Interviewer: The target is the probable ribonuclease P/MRP protein subunit POP5, from fabids.

Target sequence: MVGFKNRYMVMEVFLNPNRDKVGDDSVIITQFNVSKAVKESLLENFGECGLASSLGSFQVKYVNSITNVCIIRVSREEYQKVWSAITMVTNIANCPVVFNLLDLSGSIRACKNAALKCEESKFEQYKLMVGDRFSSADSDRMNSYLDRIKVLEH

Starting minibinder: DEFDDDLSREELKLIIRLHQIIVKVGLKNPALAERFYAHFRKNSEKSALTILKEFYDENYDEIIAGQ

In silico complex, binder last:
Amino acid sequence: MVGFKNRYMVMEVFLNPNRDKVGDDSVIITQFNVSKAVKESLLENFGECGLASSLGSFQVKYVNSITNVCIIRVSREEYQKVWSAITMVTNIANCPVVFNLLDLSGSIRACKNAALKCEESKFEQYKLMVGDRFSSADSDRMNSYLDRIKVLEH
Amino acid sequence: DEFDDDLSREELKLIIRLHQIIVKVGLKNPALAERFYAHFRKNSEKSALTILKEFYDENYDEIIAGQ
């Protein structure tokens, strides 16, 4: 109908720093895993009706598995419930997690600007940490993530 | 659209700030984090700012000590 409004949450995910599974190279923070965790939290905390009312507008639009930054869209009417559900997620793929809100905006343009700023800062920190081992493949991955943000649509 | 009738720019900044403070302290204080989850469940019908302000005020001493 006329006047559809969305809310965009730019989130970062903190993982347990003592994660110690030897040989565990699996990526934990993915679009699929984040979406699943939020839907499970909606069901657990708000019931089947609470989940169903949010599903029509809920989407994980972006996840960066290097920085653990994600962008989550939901309708204006449902955003507080979904934000609450995200905040109550304690675990993704049996790994303890905590979500932190970096930005909340009402337009995809404002969301993209905030996400790009966050990601560029985190990528600069990554380059410094890796030092001389920073490869052209790393650069290509980073640019691919930034390009994904730039082309996001509603 | 950032300034539609449910949120102002100043409210958005405060929501983000309070949420970040509480989450960062909760990383070091699991009991506080569990109370935060319980607070969301009890108050899910309230505005985001109200939820965060009430929790911050009710747990002020513990939050400040953890910053």

Designer: All structures and binding changes here are computed predictions, not laboratory measurements.

Interviewer: What does Ile16→Trp do in the binder's first helix?

Designer: Predicted binding is weaker than for the starting design. Ile16 rests against the target's Leu101 and Asp103. Tryptophan may be too bulky there, but this variant cannot be placed reliably, so its contacts are unknown.

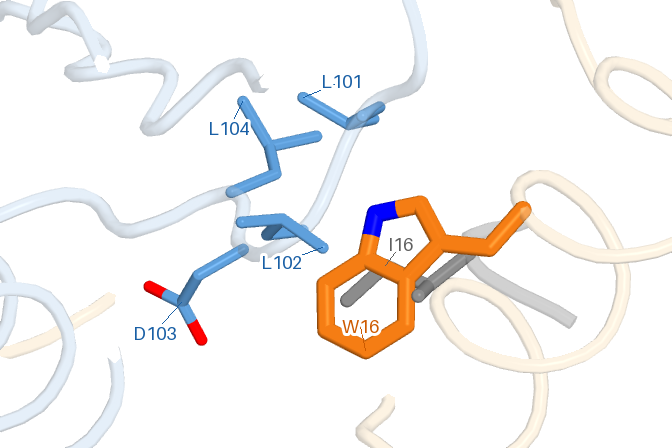
Ile16→Trp near target residues Leu101 to Leu104, with the old side chain gray, the new one orange and the target's residues blue. Dashes in these pictures mark polar contacts in a single prediction; only those that persist from model to model count as bonds in the text.

Interviewer: And Lys46→Leu, in a binder loop?

Designer: Predicted binding is about the same, so lysine stays. Either side chain only grazes the target's Gln80.

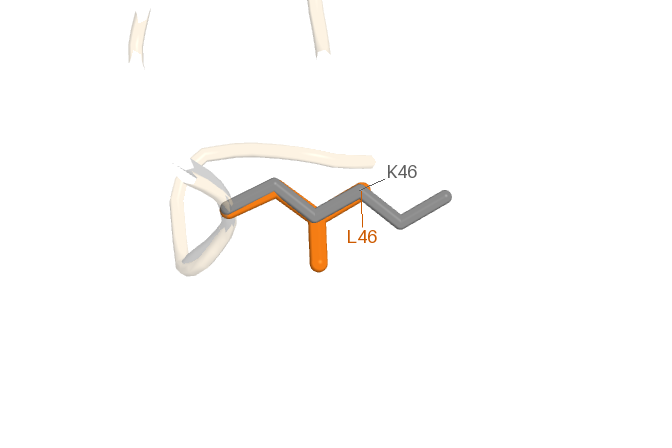
Lys46→Leu, with the old binder overlaid on the new pose and no target residue close enough to draw.

Interviewer: What about Leu12→Lys, in the first helix?

Designer: It is a better predicted binder and becomes the best design so far. Lysine keeps leucine's contact with the target's Leu104 and adds a salt bridge to neighboring Asp103. A hydrocarbon stem with a positive tip seems to suit this partly greasy, partly acidic patch.

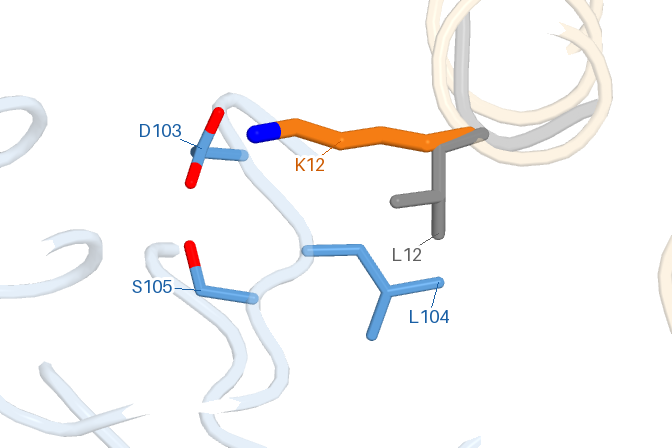
Leu12→Lys beside the target's Asp103, Leu104 and Ser105.

Interviewer: Further along that helix, how does Leu27→Glu fare?

Designer: The calculation disfavors it. Leucine lies against the target's Phe14, whereas glutamate hardly reaches it. A carboxylate is probably a poor partner for that aromatic surface.

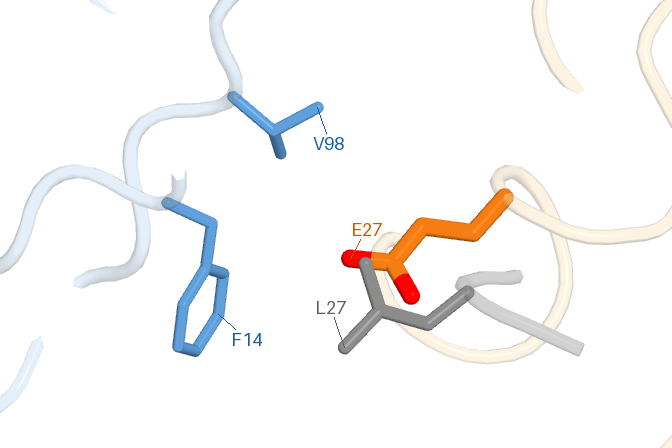
Leu27→Glu near the target's Phe14 and Val98.

Interviewer: What happens with Asp6→Tyr, in the binder's opening loop?

Designer: It is predicted to be harmful. A salt bridge to the target's Arg7 gives way to a hydrogen bond and packing. The binder also shifts: its Ile16 meets the target's Leu102, but its Val23 and Leu27 leave the target's Asn100 and Phe14. The charge pair may help hold the binder in place.

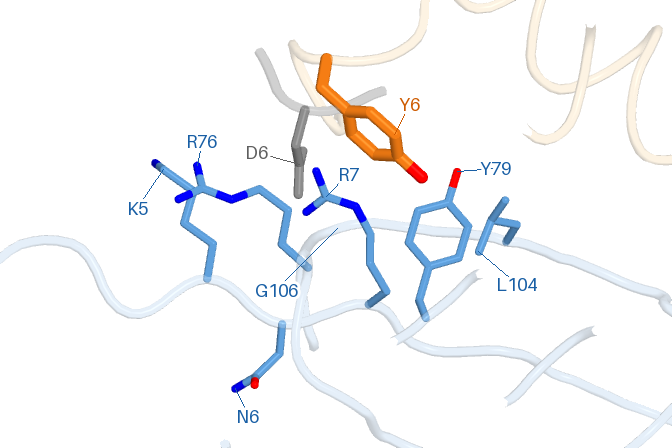
Asp6→Tyr among target residues including Lys5, Arg7 and Arg76.

Interviewer: And Phe40→Tyr, in the second helix?

Designer: That gives a poorer predicted binder. Phenylalanine touches the target's Trp83, Ser84, Thr87 and Met88. Tyrosine loses Thr87 and Met88, although the binder's Ile15 now reaches the target's Trp83. The added hydroxyl may be hard to accommodate against this target helix.

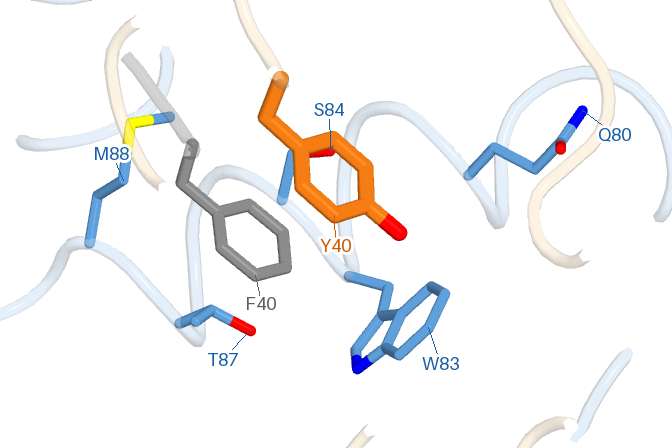
Phe40→Tyr with the target's Trp83, Ser84, Thr87 and Met88.

Interviewer: In the third helix, what does Ala48→Leu do?

Designer: It weakens predicted binding. Leucine keeps alanine's contacts with the target's Gln80 and Trp83, adding Tyr79 and a backbone hydrogen bond to Gln80. Other contacts appear too, but the binder's Ser44 separates from the target's Phe46. The extra bulk may disturb the adjoining loop.

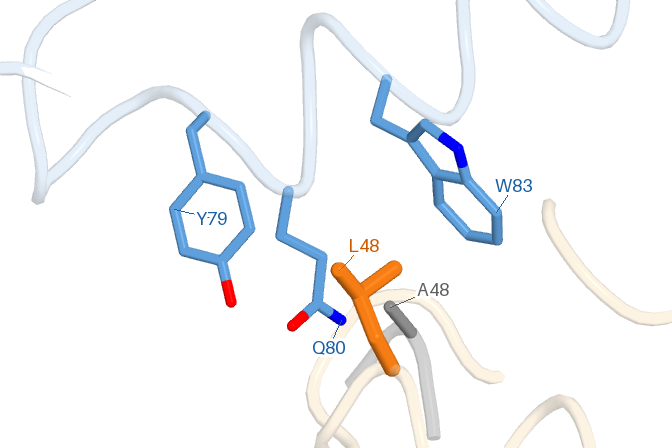
Ala48→Leu beside the target's Tyr79, Gln80 and Trp83.

Interviewer: How about Ser44→Lys, in that loop?

Designer: Predicted binding is stronger, and the substitution is carried forward with Lys12. Serine touches only the target's Phe46, while lysine also lies against Asn45 and hydrogen-bonds to its backbone. The longer reach probably accounts for the gain.

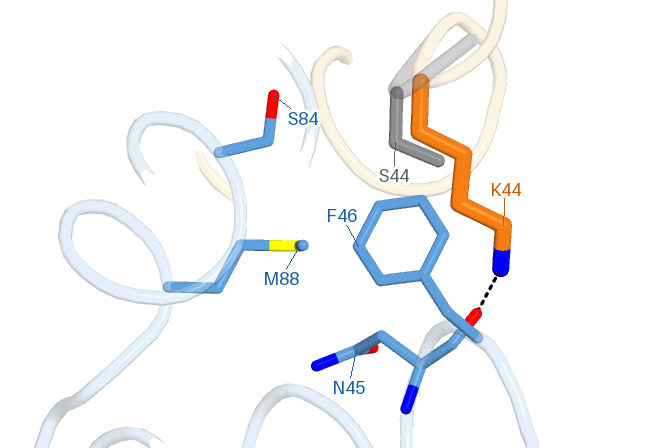
Ser44→Lys with the target's Asn45, Phe46, Ser84 and Met88.

Interviewer: Back in the first helix, what comes of Lys12→Arg?

Designer: The calculation favors it, so arginine enters the best design so far. Both residues lean on the target's Leu104, but lysine's hydrogen bond to that residue's backbone disappears, as does packing between the binder's Asp4 and the target's Arg7. These contacts do not explain the improvement.

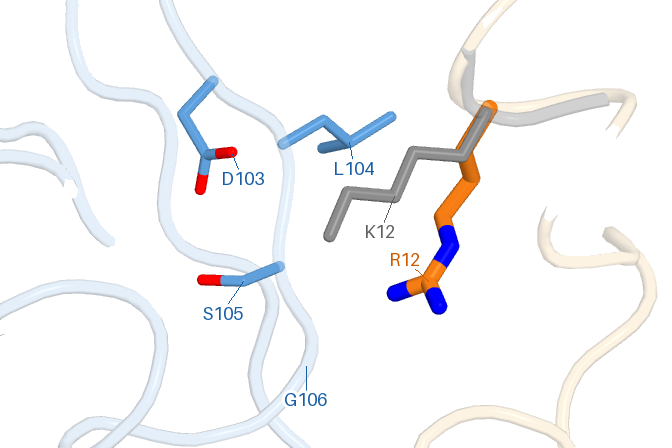
Lys12→Arg alongside target residues Asp103 to Gly106.

Interviewer: And Glu2→Asp, near the binder's amino terminus?

Designer: It is predicted to be harmless, but is not kept. Glutamate skims the target's Gly106 and Ser107, and aspartate merely brushes its Arg7. The binder's Arg12 gains a hydrogen bond to the target's Leu104 backbone, without evident benefit.

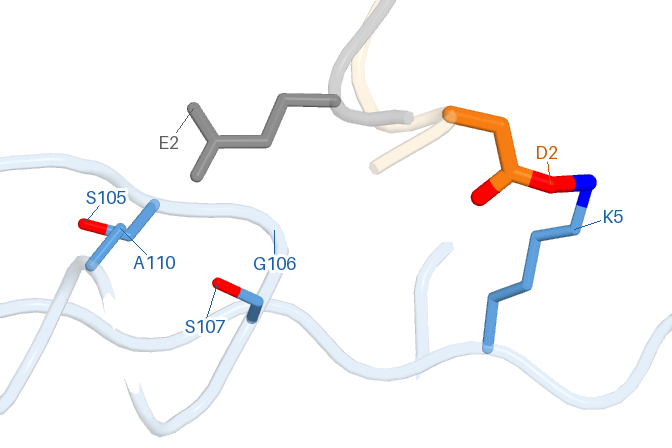
Glu2→Asp near target residues including Lys5, Gly106 and Ser107.

Interviewer: What does His19→Trp do in the first helix?

Designer: Predicted binding is far weaker. Histidine hydrogen-bonds to the target's Trp83 and nestles among Trp83, Thr87 and Leu101. Tryptophan keeps that packing and reaches the target's Met11, but loses the hydrogen bond. This suggests the site needs a compact polar ring more than extra surface.

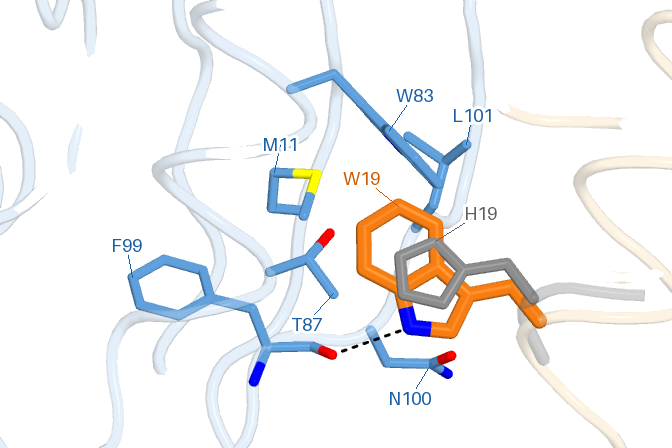
His19→Trp among target residues including Met11, Trp83, Thr87 and Leu101.

Interviewer: And Tyr37→Trp, in the second helix?

Designer: The calculation is indifferent, so tyrosine remains. Both rings rest on the target's Thr90, and tryptophan's added hydrogen bond to the target's Thr87 backbone brings no clear advantage.

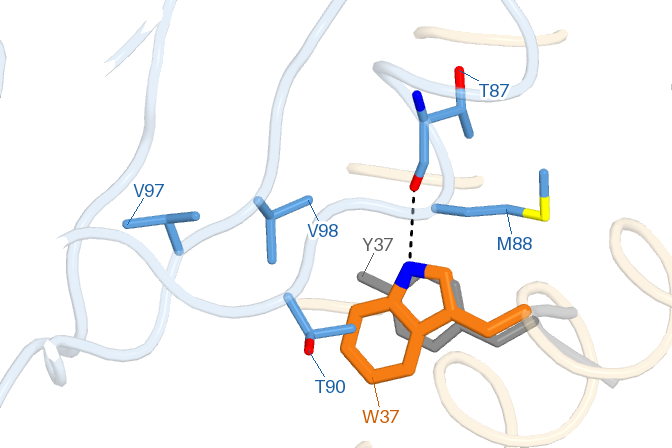
Tyr37→Trp near target residues including Thr87, Met88 and Thr90.

Interviewer: How does Leu27→Arg compare?

Designer: It is about as good a predicted binder, and leucine stays. Arginine loses the target's Val98 but holds on to Phe14, which glutamate scarcely did. Charge seems tolerable here if the side chain can still cover that ring.

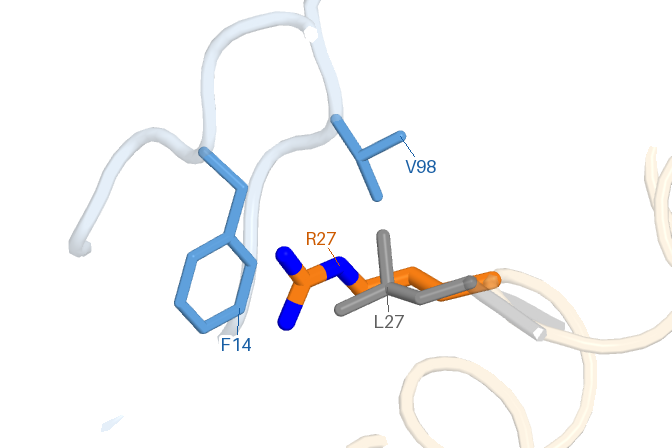
Leu27→Arg beside the target's Phe14 and Val98.

Interviewer: What about Phe40→Ile?

Designer: Predicted binding is far stronger, making this the best design so far. Isoleucine gives up the target's Trp83 but retains Ser84, Thr87 and Met88. Meanwhile, the binder's His19 gains packing with the target's Asn100 and a hydrogen bond to its Phe99 backbone, and the binder's Ile15 meets the target's Leu104. A smaller hydrophobic residue may let the first helix settle better than either phenylalanine or tyrosine does.

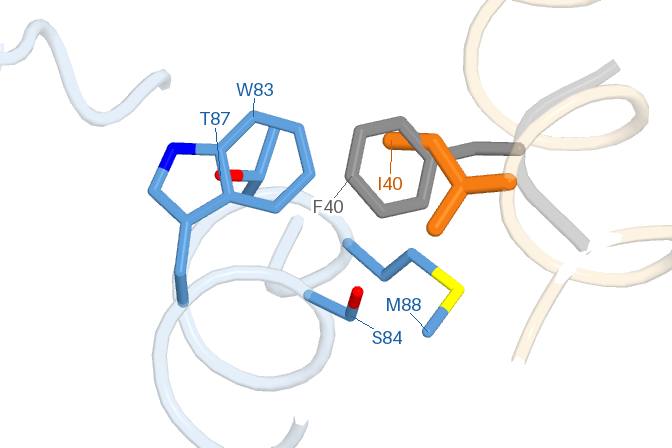
Phe40→Ile with the target's Trp83, Ser84, Thr87 and Met88.

Interviewer: And Ala48→Ser?

Designer: Predicted binding is essentially unchanged, so alanine is retained. Serine preserves the contacts with the target's Gln80 and Trp83 and adds hydrogen bonds to Tyr79 and Gln80. These may only repay the cost of taking its hydroxyl out of water. Given leucine's result, small size seems to matter most.

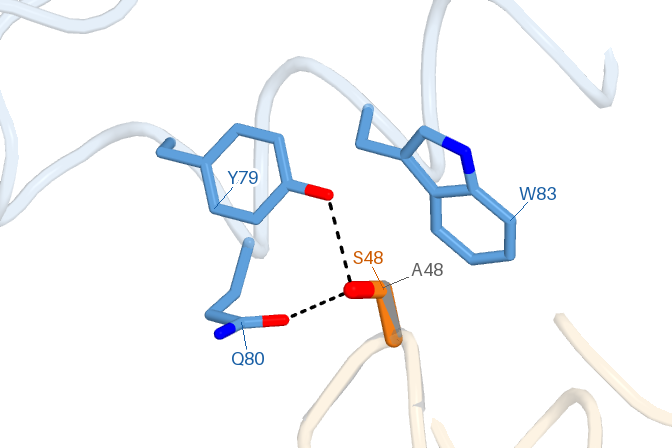
Ala48→Ser beside the target's Tyr79, Gln80 and Trp83.

Interviewer: What does Ser47→Gln do in the loop next door?

Designer: It makes a far poorer predicted binder. Both residues only graze the target's Gln80, so local contacts do not explain it, but the binder moves. Its Asp5 gains the target's Gly106 and Ser107, while its Asp6, Gln20 and Val23 lose their respective contacts with the target's Arg76, Leu101 backbone and Phe14. Serine often caps the start of a helix and may do so here.

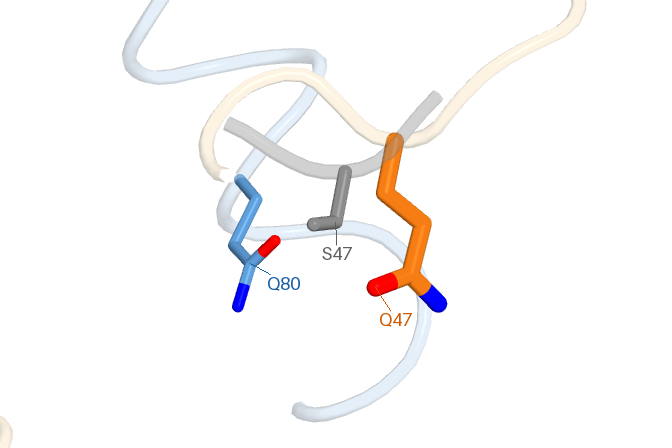
Ser47→Gln near the target's Gln80, with the old binder overlaid on the new pose.

Interviewer: Which design is best overall?

Designer: The one with Leu12→Arg + Phe40→Ile + Ser44→Lys. It is a far better predicted binder than the start, with a confidently modelled interface.

Its sequence: DEFDDDLSREERKLIIRLHQIIVKVGLKNPALAERFYAHIRKNKEKSALTILKEFYDENYDEIIAGQ

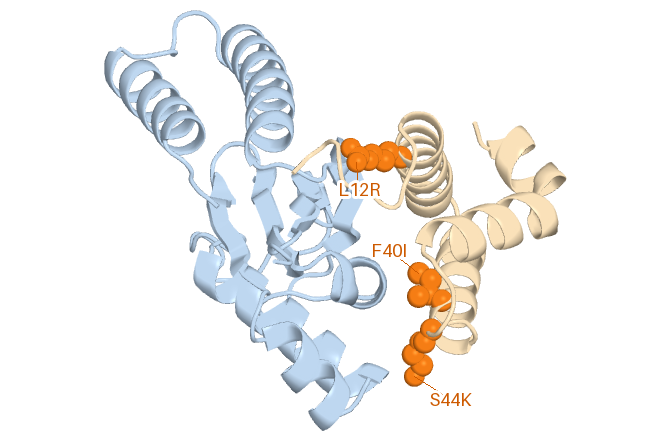
The final complex, with the target pale blue, the binder pale orange and the side chains that differ from the start as orange spheres.

Interviewer: So what does this target want from a binder?

Designer: The predictions favor a first helix lying along the target's strand residues Val98 to Leu104. The binder's His19 hydrogen-bonds to that backbone and to the target's Trp83. Around it, the binder's Gln20 also bonds to the target backbone, and its Ile16, Val23 and Leu27 supply hydrophobic packing.

They also favor a medium-sized aliphatic residue at binder position 40, facing the target's Thr87 and Met88, and a small one at 48, facing its Trp83. At the binder's edges, they prefer long, positive side chains at 12 and 44, with aspartate at 6 near the target's arginines and serine at 47.

They disfavor tryptophan at binder positions 16 and 19, tyrosine at 6 and 40, glutamate at 27, glutamine at 47 and leucine at 48. Added bulk can create contacts and still weaken predicted binding, so the fit of the whole interface is the better guide.